# A helical minibinder against the growth inhibitor PemK

A leucine stands next to a proline in a loop of the bacterial growth inhibitor PemK, offering a nonpolar patch to an 89-residue minibinder. The site also takes in a short strand, one face of a helix and the target's C-terminal tail. All structures and binding outcomes described here come from computation, and none has been measured.

Target sequence: MNRGELWTVSGGTDAQKPRPALIIQDDLFAASKSITLLPLTSQLTDAPLLRLTVEPGQLTGLERVSQIMVDKLTTVRRANVGQRMGRVDAKTMVAVEQSLAVFLGLGR

Starting binder: DPSMMQYIEMDIKWAKEQIASKSVSKKLKKEARKLLKKLKKLKKKLKKVKKNLPKGSKEFRIASQDLNNELIALAVKKLSIKSKIAAEQ

Folding the sequences together gives this model.
């Protein structure tokens, strides 16, 4: 489980479908019981800066056009992380990192 | 939620205000002018994408995300300039 990978994540209830999520914590913290990530949605919204569009394909393992929700930074238990789907490319990771910095007021 | 054009226009306005400000150093005004130039280029690119590519196409989505990536990078530059201005106060 590495930074920049897409994994399925459960909401902790049986009624919720697993959702794609982007692992954003540094690999230095790979042993943590808590995993910090950004969820993805297939409900596309015109929200620049905070919604980054990712295409389906073999690299990502996504079946639908999806958006990384930068403003939905979430920490889940490691037990709630399921299957590896794929990863995002380096250009997307740069955009995610920059968007997080803008959202969180970092990089002064 | 603001559109991409609205974000660009807000940042253009902000950059012009810094350039005109009596309290912003010549060095930081130069950085704001570089930002303004890039924002105006981004505005032209956005108009071109909206004019030339069908809304809902894969090409439109890819081009729109590329422009979004540019906007995000310029937002980081704006924050850097804003922080440097605050440090000079």
């Amino acid at each position: 489980m590495n930074r920049g990978e897409l994994w399925t994540v459960s909401g902790g209830t049986d009624a919720q479908k697993p959702r794609p999520a982007l692992i954003i914590q540094d690999d230095l913290f790979a042993a943590s019981k808590s995993i910090t990530l950004l969820p993805l949605t297939s409900q596309l919204t015109d929200a620049p800066l905070l919604r980054l569009t990712v295409e389906p394909g073999q690299l990502t393992g996504l079946e639908r056009v999806s958006q990384i929700m930068v403003d939905k930074l979430t920490t889940v238990r490691r037990a709630n992380v399921g299957q590896r789907m794929g990863r995002v490319d380096a250009k997307t990771m740069v955009a995610v990192e920059q968007s997080l910095a803008v959202f969180l007021g970092l990089g002064r | 939620d603001p559109s991409m054009m609205q974000y660009i226009e807000m940042d253009i306005k902000w950059a012009k205000e810094q350039i005109a400000s009596k309290s912003v150093s010549k060095k930081l005004k130069k950085e704001a002018r570089k930002l303004l130039k890039k924002l105006k280029k981004l505005k032209k690119k956005l108009k071109k994408v909206k004019k030339n590519l069908p809304k809902g196409s894969k090409e439109f989505r890819i081009a729109s995300q590329d422009l979004n990536n540019e906007l995000i990078a310029l937002a980081v530059k704006k924050l850097s300039i804003k922080s440097k201005i605050a440090a000079e106060q």

The binder lays its helix 3 across the site, while its helix 1 meets the loop bearing the target's P48 and L49. Each trial makes one change to the best design so far and is judged against that design.

## Helix 3 and the target's C-terminal region

The first trial is I72->R, replacing a helix 3 isoleucine that nestles among the target's L49, L52, Q98 and S99. Predicted affinity falls sharply, and the change is discarded. The binder can no longer be placed on the target with confidence. A long, charged side chain is probably a poor match for a partly nonpolar pocket with no acidic residue to balance it.

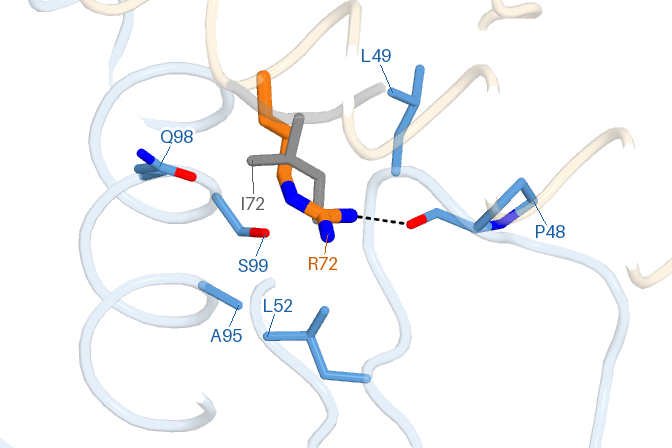
I72->R beside the target's L49, L52, Q98 and S99, with the old side chain in gray, the new one in orange and target residues in blue. The close-ups each come from a single predicted structure, whose polar contacts are dashed; the text counts only contacts that most of the models share.

Farther along helix 3, S83->V replaces a serine that rests against R108, the target's last residue. Computed binding goes down by a large margin, so serine stays. With no reliable model of the complex, the cause is uncertain. Valine may be too bulky here, and it lacks the hydroxyl that suits a charged neighbor.

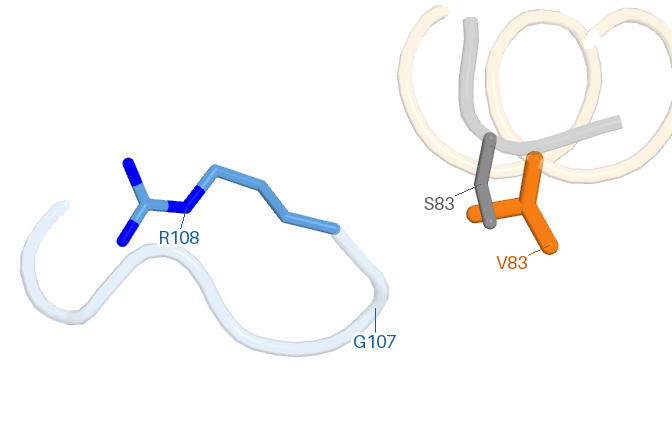
S83->V near the target's G107 and R108.

## The loop from A47 to R51

D1->G removes the side chain of the binder's first residue, which only grazes the target's A47. Predicted affinity rises, and the change is carried forward. The glycine makes no lasting contact, so new packing does not account for the gain. One possibility is that it helps to remove a negative charge from the vicinity of the target's D46.

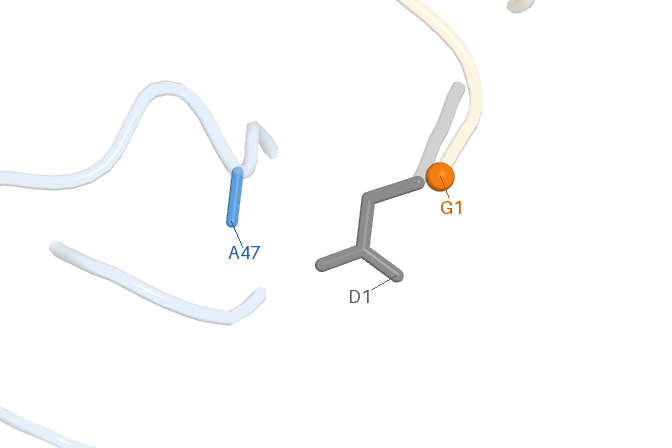
D1->G near the target's A47.

N68->S shortens a helix 3 asparagine that lies against the target's P48 and hydrogen-bonds to the backbone of L49 and R51. The result is a steep fall in predicted affinity, and asparagine is retained. No dependable binding arrangement emerges. An amide can both donate and accept hydrogen bonds across a stretch of backbone, and the shorter serine probably cannot span the same partners.

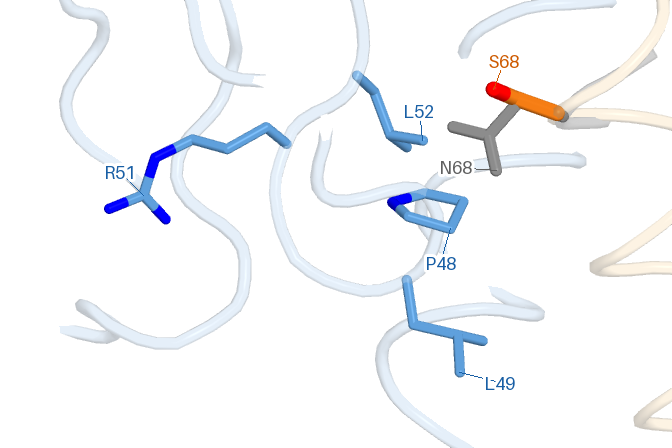
N68->S with the target's P48, L49, R51 and L52.

## The flanks of helix 3

K82->E reverses the charge of a binder residue that has no steady partner on the target. Computed binding goes up, and this variant becomes the best design so far. The glutamate forms a salt bridge with the target's R108. The gain likely comes from turning a positive charge near that arginine into a complementary one.

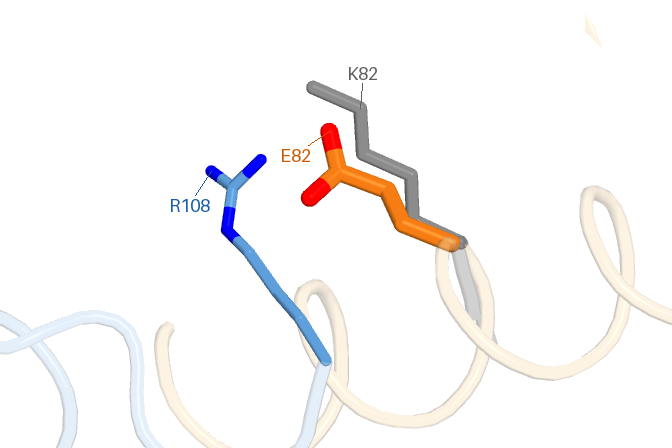
K82->E and the target's R108.

The binder's L71 sits against the target's L49, and the next trial is L71->V. Predicted affinity falls, so the change is dropped. Valine only brushes L49, and a contact that appears between the binder's N69 and the target's A95 does not make up for it. The shorter side chain seems unable to cover the target's leucine, and valine is also less at home in a helix.

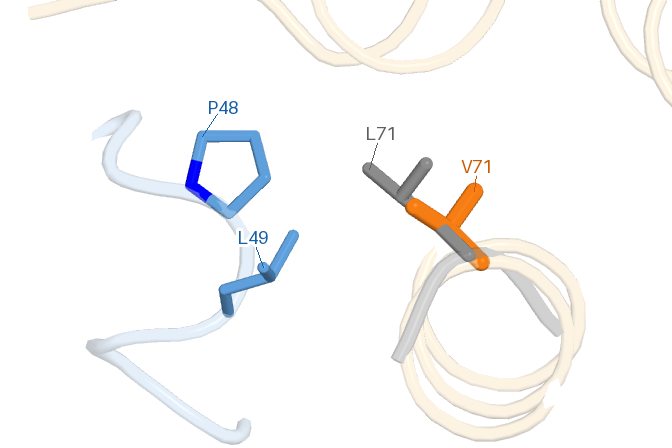
L71->V beside the target's P48 and L49.

D66->E lengthens a helix 3 aspartate that forms a salt bridge with the target's K91. Computed binding stays about level, and the design keeps aspartate. The glutamate has the same charge but finds no stable contact. That the bridge can go at so little cost suggests it contributes little, as is common for ion pairs exposed to water.

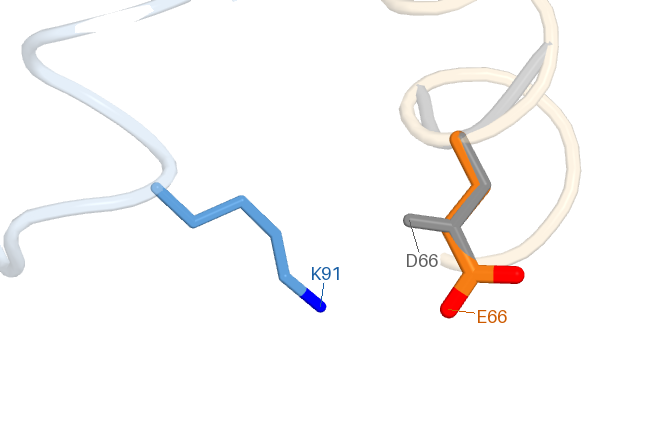
D66->E and the target's K91.

L79->G strips the side chain from a helix 3 leucine that leans on the target's V102 and R108. Predicted affinity rises, and glycine joins G1 and E82 in the best design so far. The position now makes only faint contact with the target's G107 and R108, while the binder's N69 settles against A95. Glycine usually destabilizes a helix, but here the removal of bulk may let helix 3 sit more comfortably on the target.

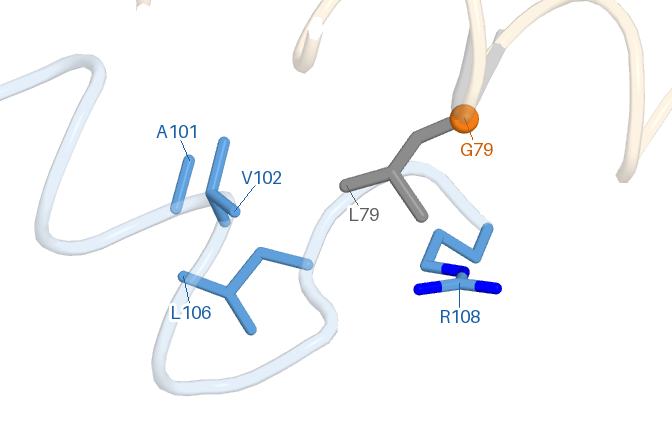
L79->G near the target's A101, V102, L106 and R108.

## The binder's N-terminal region and the target's tail

In the binder's opening loop, S3->E puts an acid in place of a serine that lightly touches the target's P48. Computed binding goes down, and the change is set aside. The glutamate lies close to the target's D46, making repulsion between like charges the probable cause. This reading agrees with the earlier gain from removing the binder's D1.

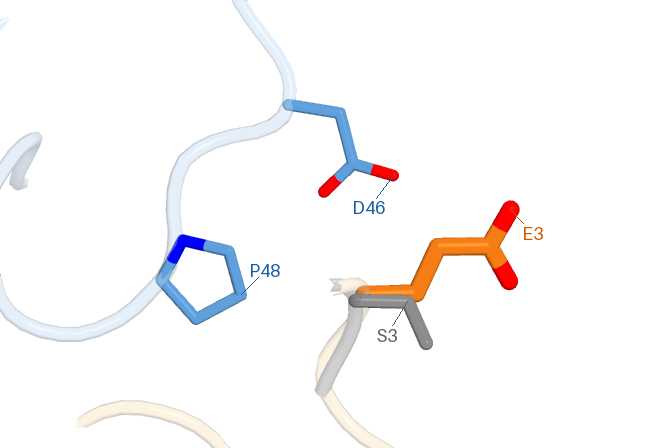
S3->E near the target's D46 and P48.

Y7->N exchanges a helix 1 tyrosine, which covers the target's P48 and L49, for a small amide. Predicted affinity is essentially unchanged, and tyrosine remains. Asparagine keeps only slight contact with those residues. The aromatic ring therefore seems to add less than its packing would suggest.

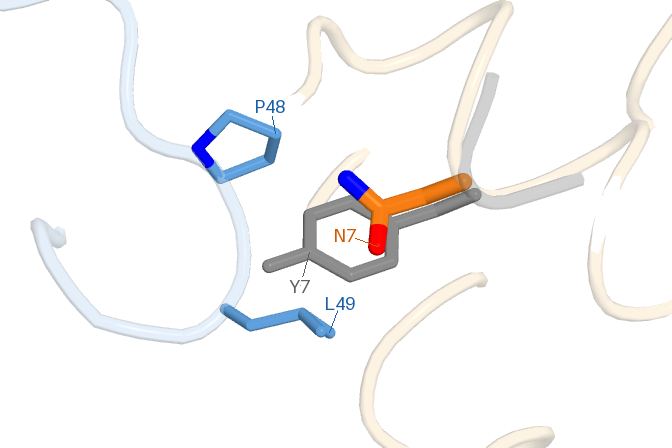
Y7->N beside the target's P48 and L49.

G79->S restores a small side chain where the binder's glycine skims the target's G107 and R108. There is no appreciable shift in computed binding, so glycine is kept. Serine just reaches R108. Since both small residues do about equally well and leucine does less well, the position appears to call for low bulk more than for glycine itself.

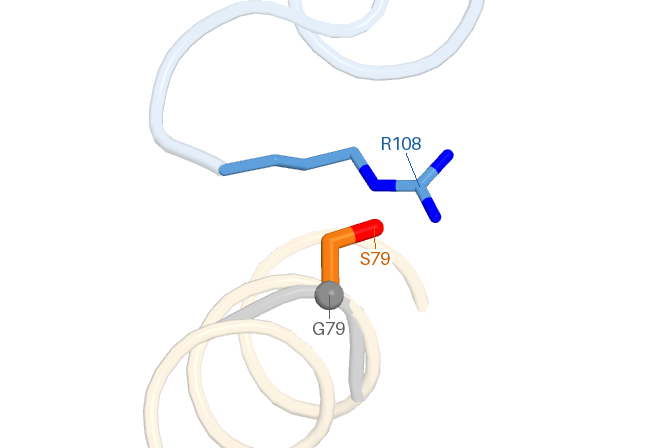
G79->S and the target's R108.

## The T53 strand and its neighboring loops

K58->H alters a helix 3 lysine in marginal contact with the target's E55. Predicted affinity falls, and the change is not adopted. Histidine is just as loosely engaged with E55, and the binder's I62 gains contact with that glutamate while N69 loses A95. Because histidine is mostly uncharged at neutral pH, weaker electrostatic attraction is a plausible explanation.

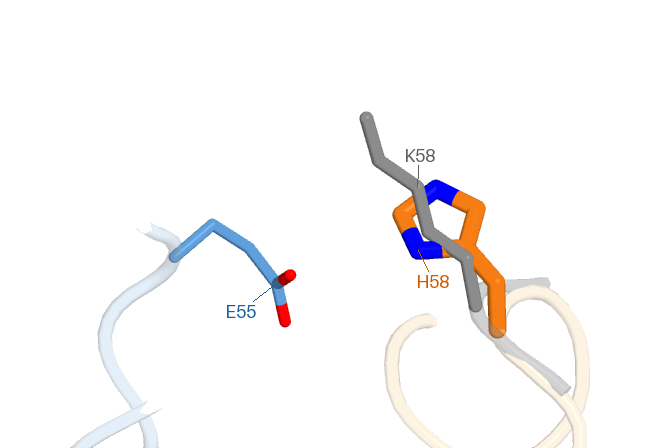
K58->H and the target's E55.

The binder's Q65 lies along the target's L52 and T53 and hydrogen-bonds to the T53 backbone. With Q65->D, computed binding goes down, so glutamine stays. Aspartate still touches and hydrogen-bonds to T53 but no longer packs against L52. Elsewhere, the binder's N68 loses its bond to the R51 backbone, N69 leaves A95 and I72 leaves L52. The shorter, charged side chain seems to disturb the seating of the middle of helix 3.

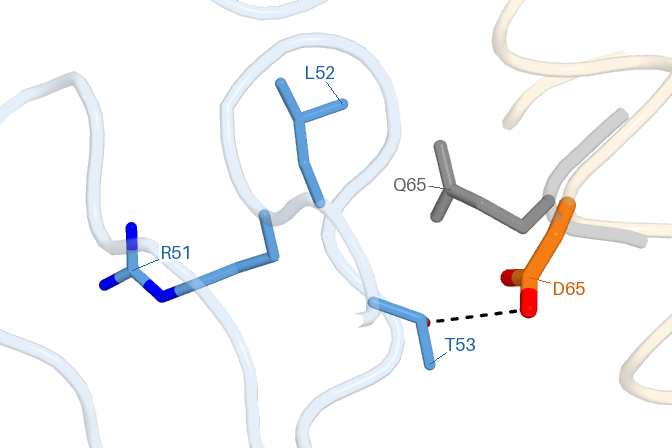
Q65->D with the target's R51, L52 and T53.

M4->A trims a helix 1 methionine that rests on the target's P48. Predicted affinity holds roughly steady, and methionine is left in place. Alanine still packs against the proline, which suggests that the part of the side chain nearest the backbone supplies the useful contact.

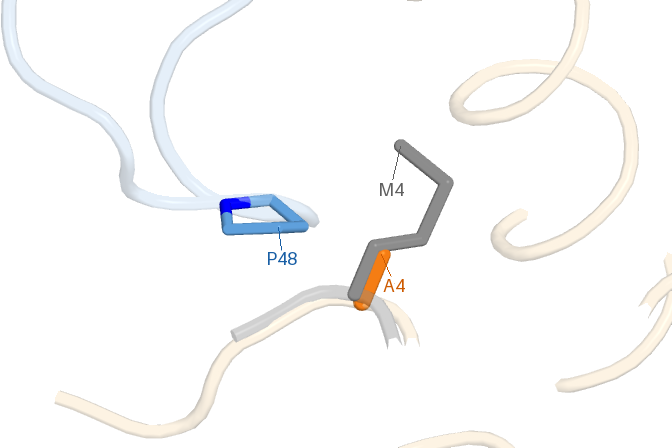
M4->A beside the target's P48.

Q65->T places a short, branched residue where the binder's glutamine contacts the target's L52 and bonds to the T53 backbone. This lowers computed binding and is not kept. Threonine hardly reaches T53, although the binder's R61 now packs there. As with aspartate, N68 loses its bond to R51 and I72 loses L52. Both results point to a need for glutamine's reach, which may also hold the neighboring contacts in position.

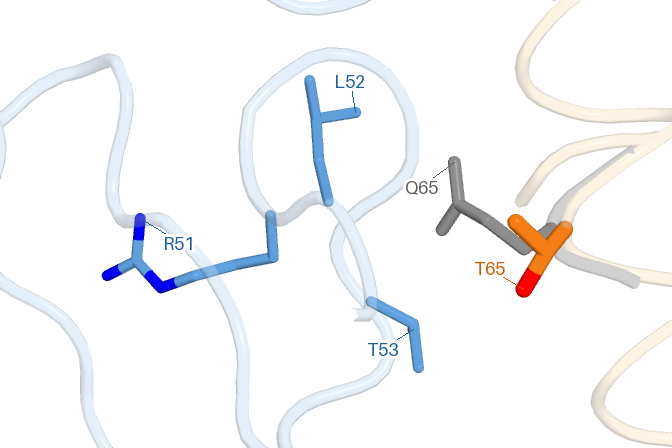
Q65->T with the target's R51, L52 and T53.

## The P48 and E55 loops

L71->Q puts a polar residue in place of the binder leucine that meets the target's L49. Predicted affinity falls, and leucine is retained. Glutamine still packs against L49, so contact alone is apparently not enough. Taken with the valine result, this suggests that the position needs both sufficient length and a nonpolar surface.

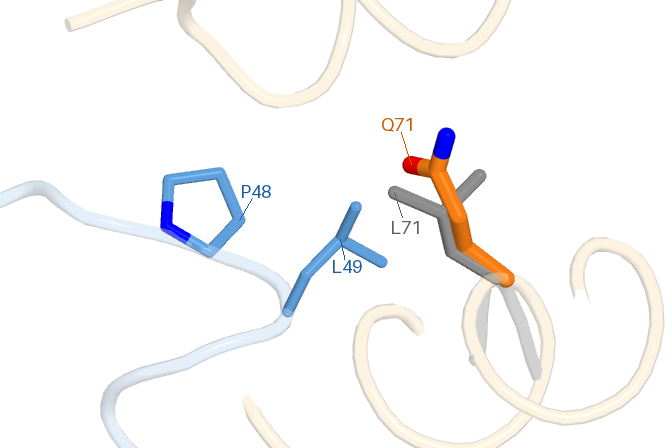
L71->Q beside the target's P48 and L49.

K58->I substitutes a hydrophobic residue for the binder lysine at the fringe of the target's E55. Down goes computed binding, and the change is discarded. Isoleucine makes the same glancing contact, so packing does not explain the difference. Like histidine, it gives up a full positive charge, which supports the idea that lysine attracts E55 even without a steady salt bridge.

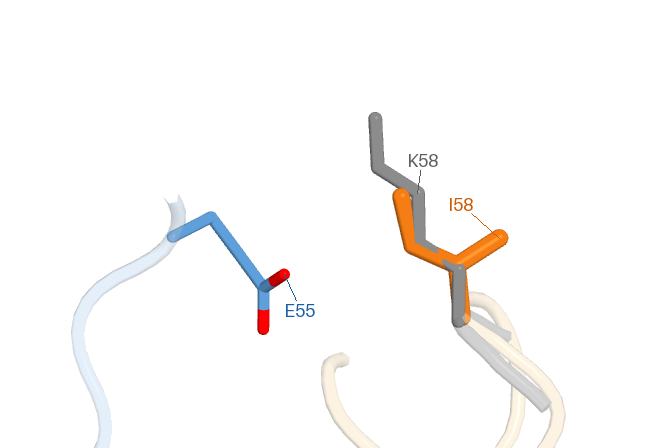
K58->I and the target's E55.

M4->V introduces a branched side chain where the binder's methionine touches the target's P48. Predicted affinity falls, so methionine stays. Valine keeps the proline contact, but the binder's N69 parts from A95 and I72 from L52. Smaller size is an unlikely cause, because alanine is tolerated. Branching next to the backbone may instead strain helix 1 or nudge the binder out of position.

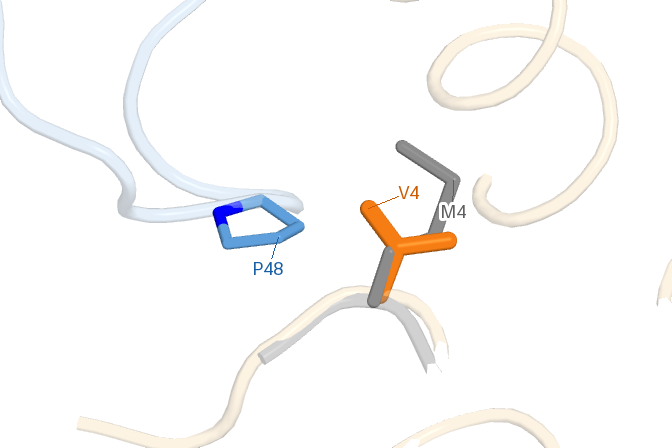
M4->V beside the target's P48.

R61->I replaces a helix 3 arginine that forms a salt bridge with the target's E55 and lies against V65. Computed binding goes down steeply, and arginine is kept. Isoleucine only grazes T53 and E55, and a new hydrogen bond from the binder's Q65 to T53 does not compensate. The loss probably reflects both the missing charge and the missing reach to the target's V65, which this trial cannot separate.

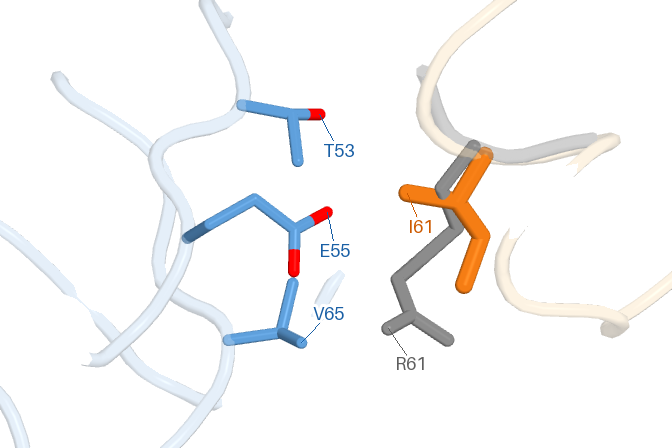
R61->I with the target's T53, E55 and V65.

## The resulting complex

The best design overall carries D1->G, L79->G and K82->E. Its predicted affinity is far higher than that of the starting binder, and its interface is modelled with confidence.

Final binder: GPSMMQYIEMDIKWAKEQIASKSVSKKLKKEARKLLKKLKKLKKKLKKVKKNLPKGSKEFRIASQDLNNELIALAVKKGSIESKIAAEQ

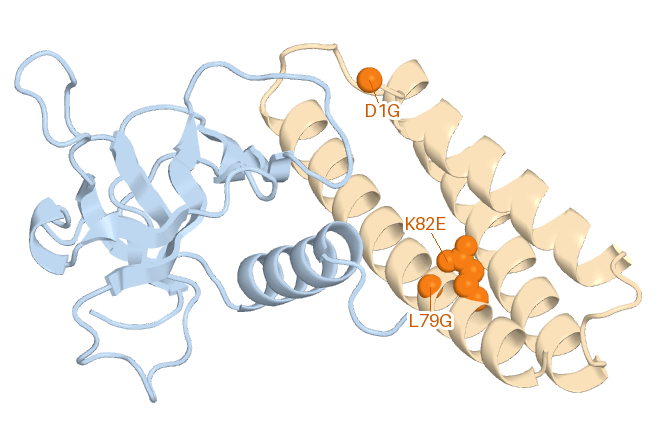
The whole final complex, with the target in pale blue, the binder in pale orange and the side chains that differ from the start as orange spheres.

## What PemK asks of a binder

The predictions favor an interface carried by helix 3. At its center, the binder's I72 fills the pocket between the target's L49, L52, Q98 and S99, and L71 supplies a long nonpolar side chain against L49. Beside them, the amides of the binder's N68 and Q65 reach the target's backbone at L49, R51 and T53. Arginine at 72, valine or glutamine at 71, and shorter side chains at 65 or 68 are all disfavored.

Toward the ends of that helix, the predictions favor complementary charge. The binder's R61 and, less strongly, K58 suit the target's E55, while E82 pairs with the target's R108. Near that tail, binder position 79 is better small, as glycine or serine, and position 83 prefers serine to valine.

The binder's Y7, its D66 salt bridge and the length of M4 appear to matter less, although valine at position 4 lowers computed binding. Acidic residues at the binder's N-terminus, near the target's D46, are best avoided.